# Side-chain swaps in a minibinder against a Ferrimonas DUF3718 protein

The target is a DUF3718 domain-containing protein from Ferrimonas. Its site centres on a helical stretch where positively charged lysines and arginines surround a leucine. The binder is a helical miniprotein of 74 residues.

Target sequence: MKALTLTAVTLAASLAIPAQAAMTSAMEQSLIATCKASLTDSKLRFNKTMKVYRVNPYRVLDKLVCNGEDIATFAENHGASNNADYIRDRFLPGRVTIQDIAMHSNHLEVWFEQ

Starting binder: SKEAEVERLIDEAGDFLLSIEDNKDKMPREAVAQIVRTFGYEFLRRLQAAAPEFPSFPMRLLIEAAQDVIKAYQ

Co-folded model of the target and the binder:
Amino acid sequence: MKALTLTAVTLAASLAIPAQAAMTSAMEQSLIATCKASLTDSKLRFNKTMKVYRVNPYRVLDKLVCNGEDIATFAENHGASNNADYIRDRFLPGRVTIQDIAMHSNHLEVWFEQ
Amino acid sequence: SKEAEVERLIDEAGDFLLSIEDNKDKMPREAVAQIVRTFGYEFLRRLQAAAPEFPSFPMRLLIEAAQDVIKAYQ
């Protein structure tokens, strides 16, 4: 009977397995900072933030999802049209369909309080 | 090295232009114009001199921003 109790404790230990996060805490903070900086509507501030946090915009911005929105849409929907246009013009691939992006991209998704 | 010098120039010019962005509404226009005359033209000259050998998107952004600030405070 006590062996079954140990089995139940083992299952409780498996429930204590850490969350299976896809990224490190440091990377998550860098991406959150990048999302927040897009809302400043300053291209200079946005560029400085990515530099400070060592975010490569050419490798990151086409995959970055901020609170459920891609970062360009996130910026535009919060009134930061200068940064939305900047992101689209400089760091996203040429004209591709939304379907092409959804089928072939791994997303870097972050959730945070604005 | 030239690469390190250009990187420092990009950092310095970026910090200068951000300080203008952040402080222009907190100072008399004439005070901002004096700061832009003192430093802005020299940063633009240095950025433009480096751009042919070190073309980059940050370089283009900074040149455009410096030109805009200089024009706004002529």
């Amino acid at each position: 009977m006590k062996a079954l109790t140990l089995t139940a404790v083992t299952l409780a230990a498996s429930l204590a397995i850490p969350a299976q996060a896809a990224m490190t805490s440091a990377m998550e903070q860098s991406l959150i900072a990048t999302c927040k900086a897009s809302l400043t509507d300053s291209k200079l501030r946005f560029n400085k933030t990515m530099k400070v946090y060592r975010v490569n915009p050419y490798r990151v911005l086409d995959k970055l999802v901020c609170n459920g929105e891609d970062i360009a849409t996130f910026a535009e929907n919060h009134g930061a049209s200068n940064n939305a246009d900047y992101i689209r013009d400089r760091f996203l691939p040429g004209r591709v369909t939304i379907q092409d992006i959804a089928m072939h991209s791994n997303h870097l998704e972050v959730w945070f309080e604005q | 090295s030239k690469e390190a010098e250009v990187e420092r120039l990009i950092d310095e010019a970026g910090d200068f232009l951000l300080s203008i962005e952040d402080n222009k509404d907190k100072m008399p226009r004439e005070a901002v114009a004096q700061i832009v005359r003192t430093f802005g033209y020299e940063f633009l000259r240095r950025l433009q001199a480096a751009a042919p050998e070190f073309p980059s998107f940050p370089m283009r952004l900074l040149i455009e921003a410096a030109q805009d600030v200089i024009k706004a405070y002529q």

Every structure and outcome here is a computational prediction, with no experimental test behind it.

At the start, binder helix 1 runs along target S42, L44, R45, K48 and K51, while helix 3 meets target K43, L44, N47 and F91. Each candidate is made from the reference, the best design so far, and compared with it. Swaps are always in the binder.

## The contacts of helices 1 and 3

The first candidate, D22E, lengthens a helix 1 aspartate that forms a salt bridge with target R45. Predicted affinity decreases, and the start remains the reference. The binder adopts a different pose, with E22 against target N47 and K51 and hydrogen bonded to the backbone of K48. Since the charge is unchanged, the original pairing probably depends on side-chain length.

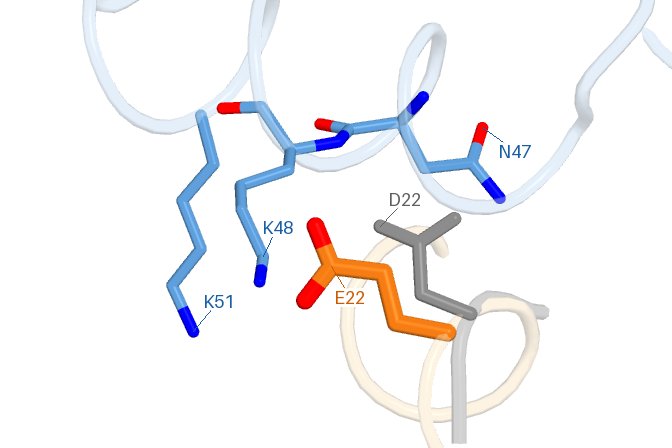
D22E with the old binder laid onto the new pose, showing the old side chain in gray, the new one in orange and target N47, K48 and K51 in blue. Only one of the repeated predictions is pictured each time, with dashes for its possible hydrogen bonds; some don't hold up in repeat predictions, and the text doesn't count them.

A65F puts an aromatic ring on helix 3, where a small alanine rests against target L44. Computed binding goes down sharply, so A65 stays. The binder can no longer be placed reliably; the ring may need more room than this arrangement offers.

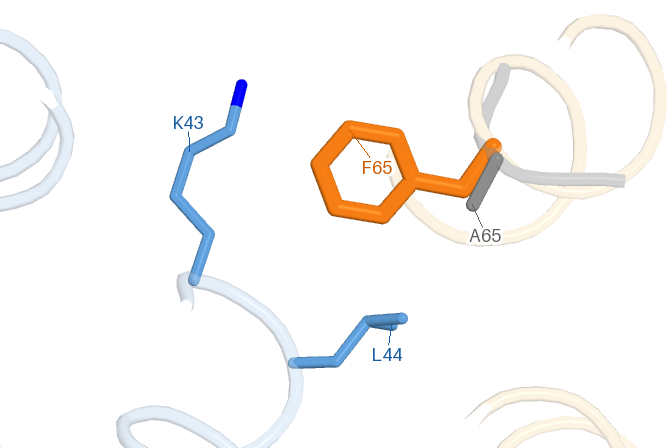
A65F laid onto the earlier design's pose, with target K43 and L44.

On helix 1, L18W replaces a leucine lying against target L44, R45 and K48. The result is a large decrease in predicted affinity, and the swap is dropped. No dependable pose emerges. A broad, rigid indole plausibly fits poorly among these target side chains.

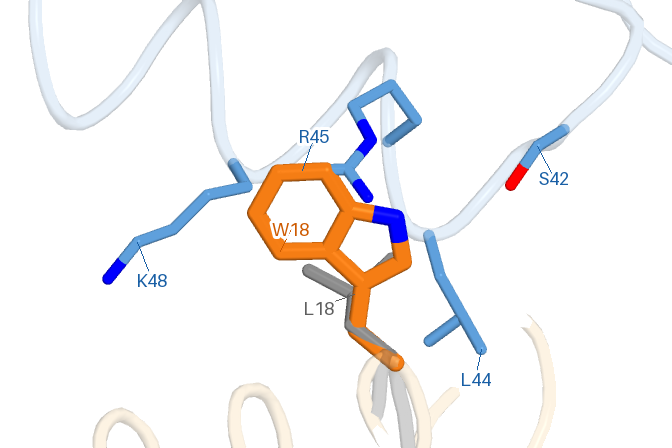
L18W superposed on the earlier pose, beside target S42, L44, R45 and K48.

E7K reverses the charge of a helix 1 glutamate that pairs with target K51. Predicted affinity decreases steeply, leaving the reference unchanged. The modelled complex is too uncertain to give new contacts, but trading a salt bridge for repulsion between lysines is a likely cause.

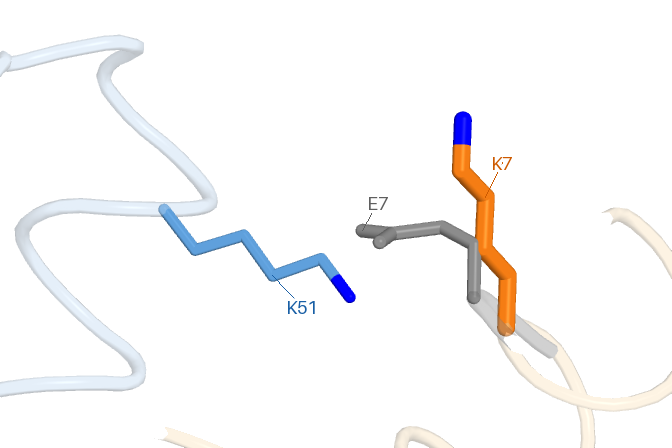
E7K and target K51.

In F57R, a helix 3 phenylalanine touching target F91 becomes arginine. Computed binding goes down by a wide margin, and F57 is retained. The binding geometry is unresolved. The swap presumably gives up a nonpolar contact while bringing positive charge to an already basic surface.

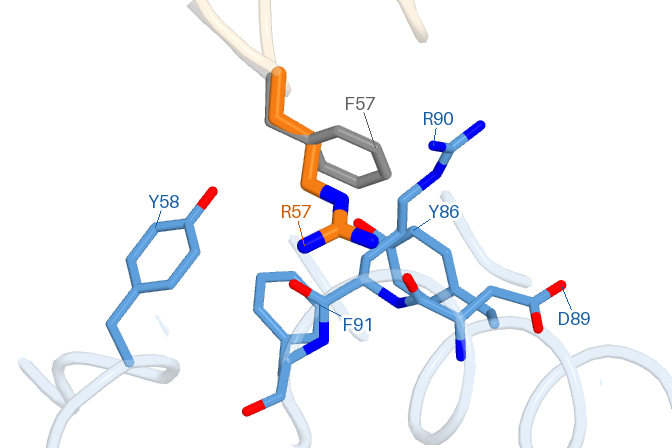
F57R laid onto the earlier pose, with target Y58, Y86, D89, R90 and F91.

E21D shortens a helix 1 glutamate that hydrogen bonds to target S42 and leans on L44. Predicted affinity decreases greatly, so E21 stays. There is no trustworthy pose to inspect, though aspartate may be too short to reach the serine and cover the leucine.

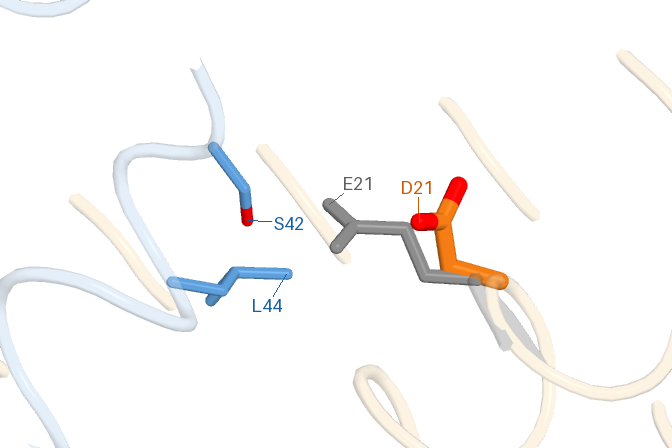
E21D overlaid on the earlier pose, near target S42 and L44.

D11W exchanges another helix 1 salt-bridge partner of target K51 for tryptophan. Computed binding goes far down, and the start is still the reference. The candidate finds no convincing placement. Lost charge pairing, added bulk or both could be responsible.

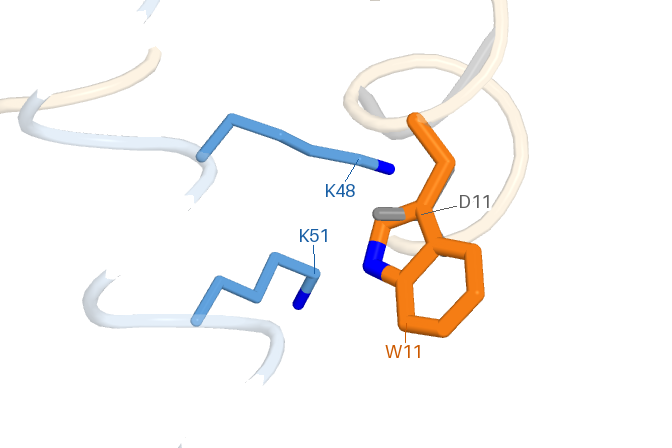
D11W laid onto the earlier pose, with target K48 and K51.

## The middle of helix 1

G14F adds a side chain where glycine makes no consistent contact with the target. Predicted affinity increases greatly, and this candidate becomes the reference. F14 nestles among target L44, N47, K48 and K51. Helix 3 contacts change too: binder F57 leaves target F91, and binder L61 and A65 leave target L44. The ring probably fills a gap lined by the leucine and the hydrocarbon stems of the lysines, outweighing those losses. Replacing glycine may also steady the helix.

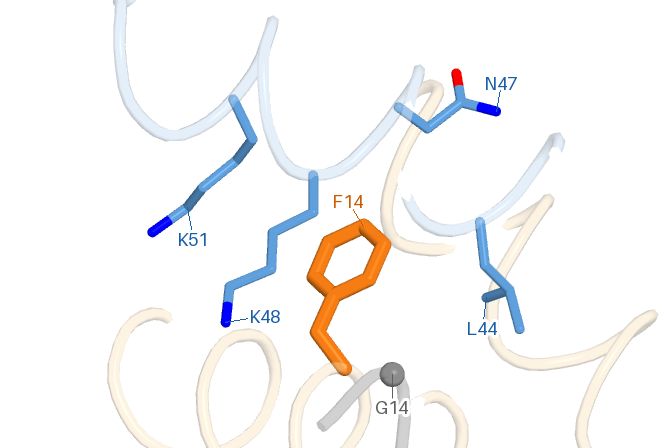
G14F among target L44, N47, K48 and K51.

F14T puts a small polar residue in place of the ring that touches target L44, N47, K48 and K51. Computed binding goes down, so F14 is kept. T14 reaches only target K48. The earlier helix 3 contacts return, while binder L17 loses touch with target L44. This reversal suggests that bulk at position 14 influences how the whole binder sits.

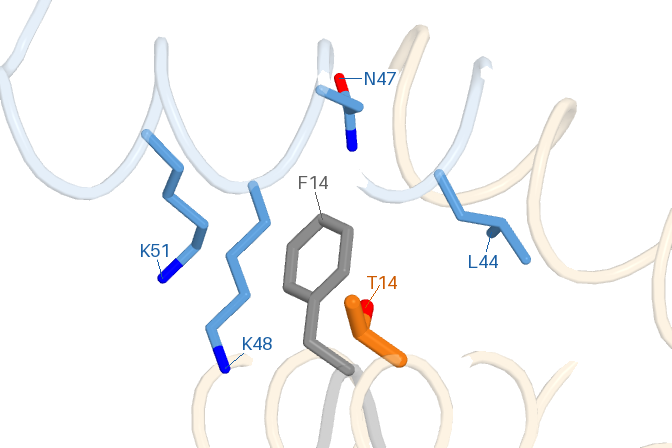
F14T with target L44, N47, K48 and K51.

L18I moves the branch point of the side chain that meets target L44, R45 and K48. Predicted affinity increases, and the reference now carries G14F/L18I. Isoleucine keeps the same neighbours, and binder E21 gains a salt bridge with target R45. A change of shape at constant size may let that arginine settle nearer the glutamate.

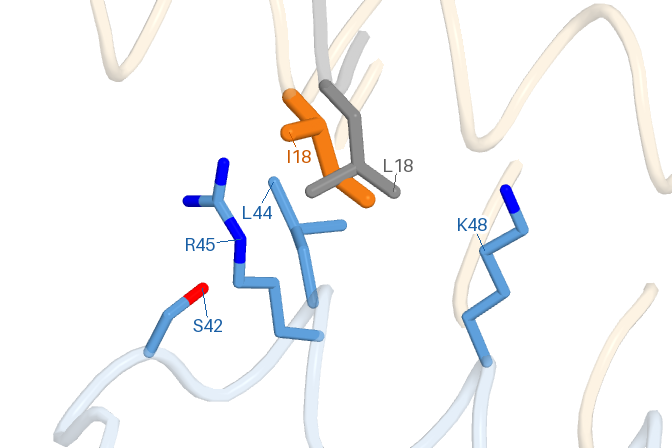
L18I beside target S42, L44, R45 and K48.

## Around target K51 and R45

F57W enlarges the helix 3 ring, which in this reference contacts target N47 and Y58. Computed binding is essentially unchanged, and the swap is not adopted. W57 spreads across target M50, K51, V55, N56, P57 and Y58. The wider footprint brings no clear benefit, which the contacts alone do not explain.

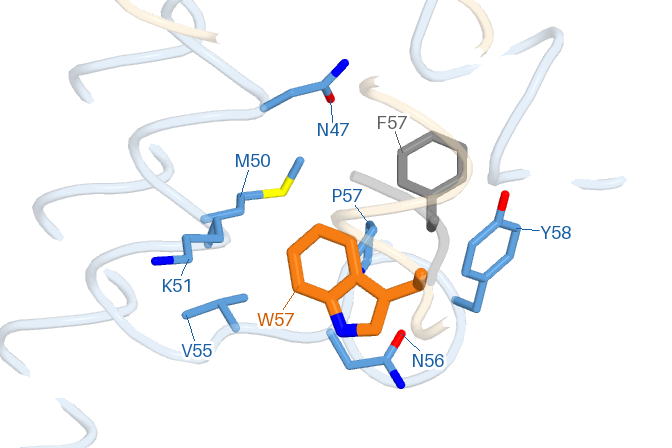
F57W with target N47, M50, K51, V55, N56, P57 and Y58.

E7W/L17M alters both the glutamate paired with target K51 and a helix 1 leucine touching target L44. Predicted affinity decreases sharply; neither swap is kept. W7 lies against K51 without a salt bridge, and M17 still meets L44. Loss of the acid would agree with E7K, but the methionine's share cannot be separated out.

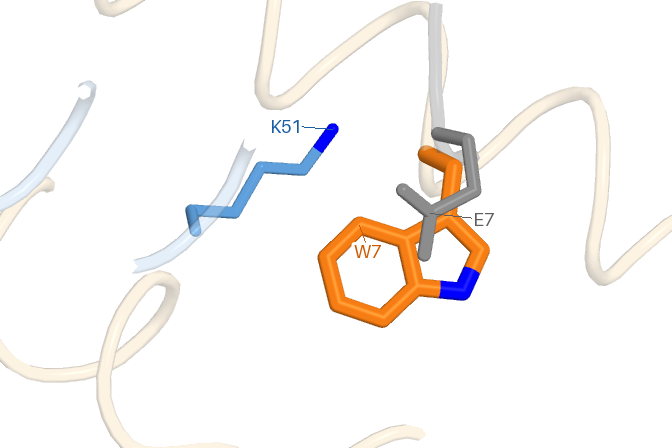
E7W next to target K51.

E21Q/D22Q neutralizes the acids that pair with target R45, of which E21 also hydrogen bonds to target S42. Computed binding goes down heavily, and the reference holds. No reliable complex is predicted. Amides can hydrogen bond but cannot offset the arginine's charge, a likely explanation, although either swap could dominate.

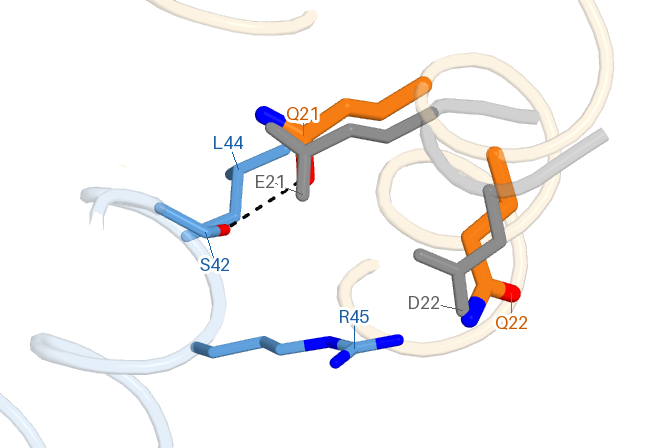
E21Q/D22Q with target S42, L44 and R45.

I18V trims a carbon from the isoleucine set against target L44, R45 and K48. A large decrease in predicted affinity follows, so I18 stays. Valine touches only R45, and the bridge from binder E21 to that arginine disappears. Together with L18W and L18I, this points to a narrow size window at position 18.

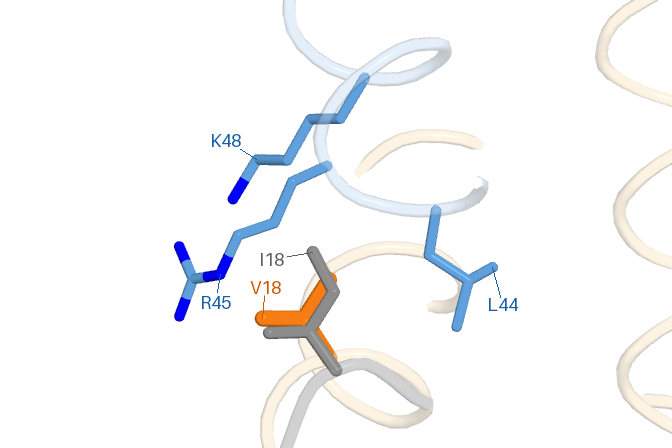
I18V facing target L44, R45 and K48.

I10V/D11N changes neighbouring helix 1 residues at target K51, where I10 provides a nonpolar contact and D11 a salt bridge. Computed binding goes down, and the pair is set aside. V10 still touches the lysine and N11 hydrogen bonds to it, while binder E21 loses its bridge to target R45. Weaker charge pairing is a plausible cause, but the smaller valine may contribute.

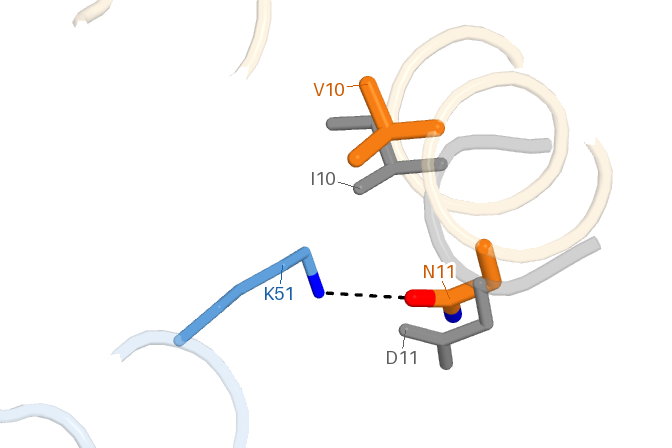
I10V/D11N around target K51.

## The face of helix 3

L61N places a polar amide where leucine contacts target N47. Predicted affinity decreases, and the reference keeps its leucine. N61 forms hydrogen bonds with target Y86 and R90. These may fail to repay the lost nonpolar contact and the cost of stripping water from the amide.

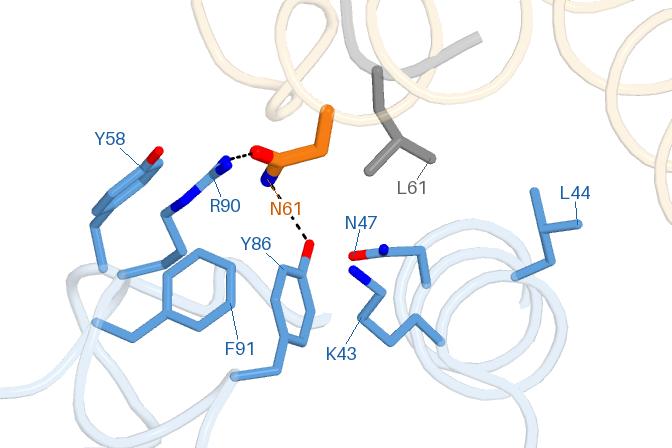
L61N with target K43, L44, N47, Y58, Y86, R90 and F91.

F57W/L61F enlarges both the phenylalanine touching target N47 and Y58 and the leucine touching target N47. Computed binding goes up, and both swaps enter the reference. W57 covers target N47, M50, K51, P57 and Y58, while F61 sits against target K43, L44, N47 and Y86. Because F57W alone makes little difference, the gain probably comes from F61 filling more space, either by itself or in cooperation with W57. L61F is not tested alone.

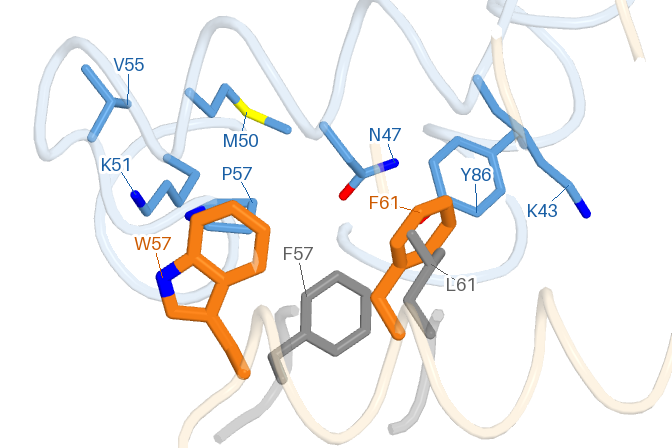
F57W/L61F with target K43, N47, M50, K51, V55, P57 and Y86.

## The whole interface

The best design overall carries G14F/L18I/F57W/L61F. Its predicted affinity is far higher than that of the start, and its interface is modelled with confidence.

Final binder: SKEAEVERLIDEAFDFLISIEDNKDKMPREAVAQIVRTFGYEFLRRLQAAAPEFPSWPMRFLIEAAQDVIKAYQ

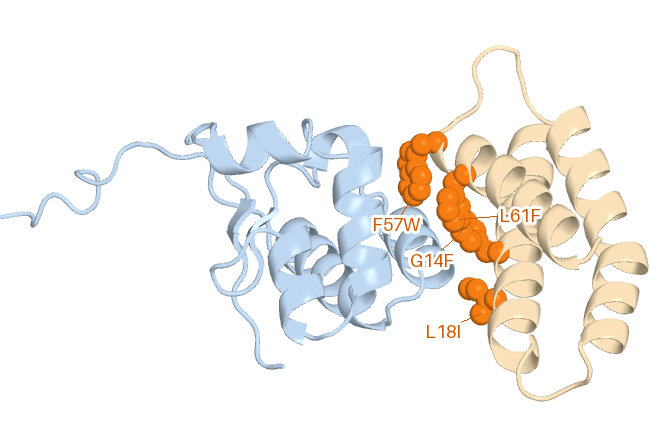
The final complex, with the target in pale blue, the binder in pale orange and the side chains that differ from the start as orange spheres.

The predictions favor a nonpolar centre on binder helix 1, bordered by acids. Position 14 gives the largest gain, with a phenylalanine against target N47, K48 and K51; glycine and threonine both do less well. Position 18 suits a medium aliphatic side chain, isoleucine ahead of leucine. Binder I10 and L17 extend this strip to target K51 and L44, respectively.

Around that centre, the modelled salt bridges join binder E7 and D11 to target K51, binder D15 to target K48, and binder E21 and D22 to target R45. Length appears to matter along with charge, with glutamate preferred at 21 and aspartate at 22. On helix 3, the favored combination is aromatic, W57 with F61, and binder E64 pairs with target R90. D15 and E64 are never swapped, so their importance is untested.

The predictions argue against reversing or neutralizing the tested acids, placing tryptophan or valine at 18, or introducing arginine at 57 or asparagine at 61. Phenylalanine at 65 is also disfavored, at least in the starting design. Added bulk seems to pay where it fills open space and leaves the surrounding charge pairs intact.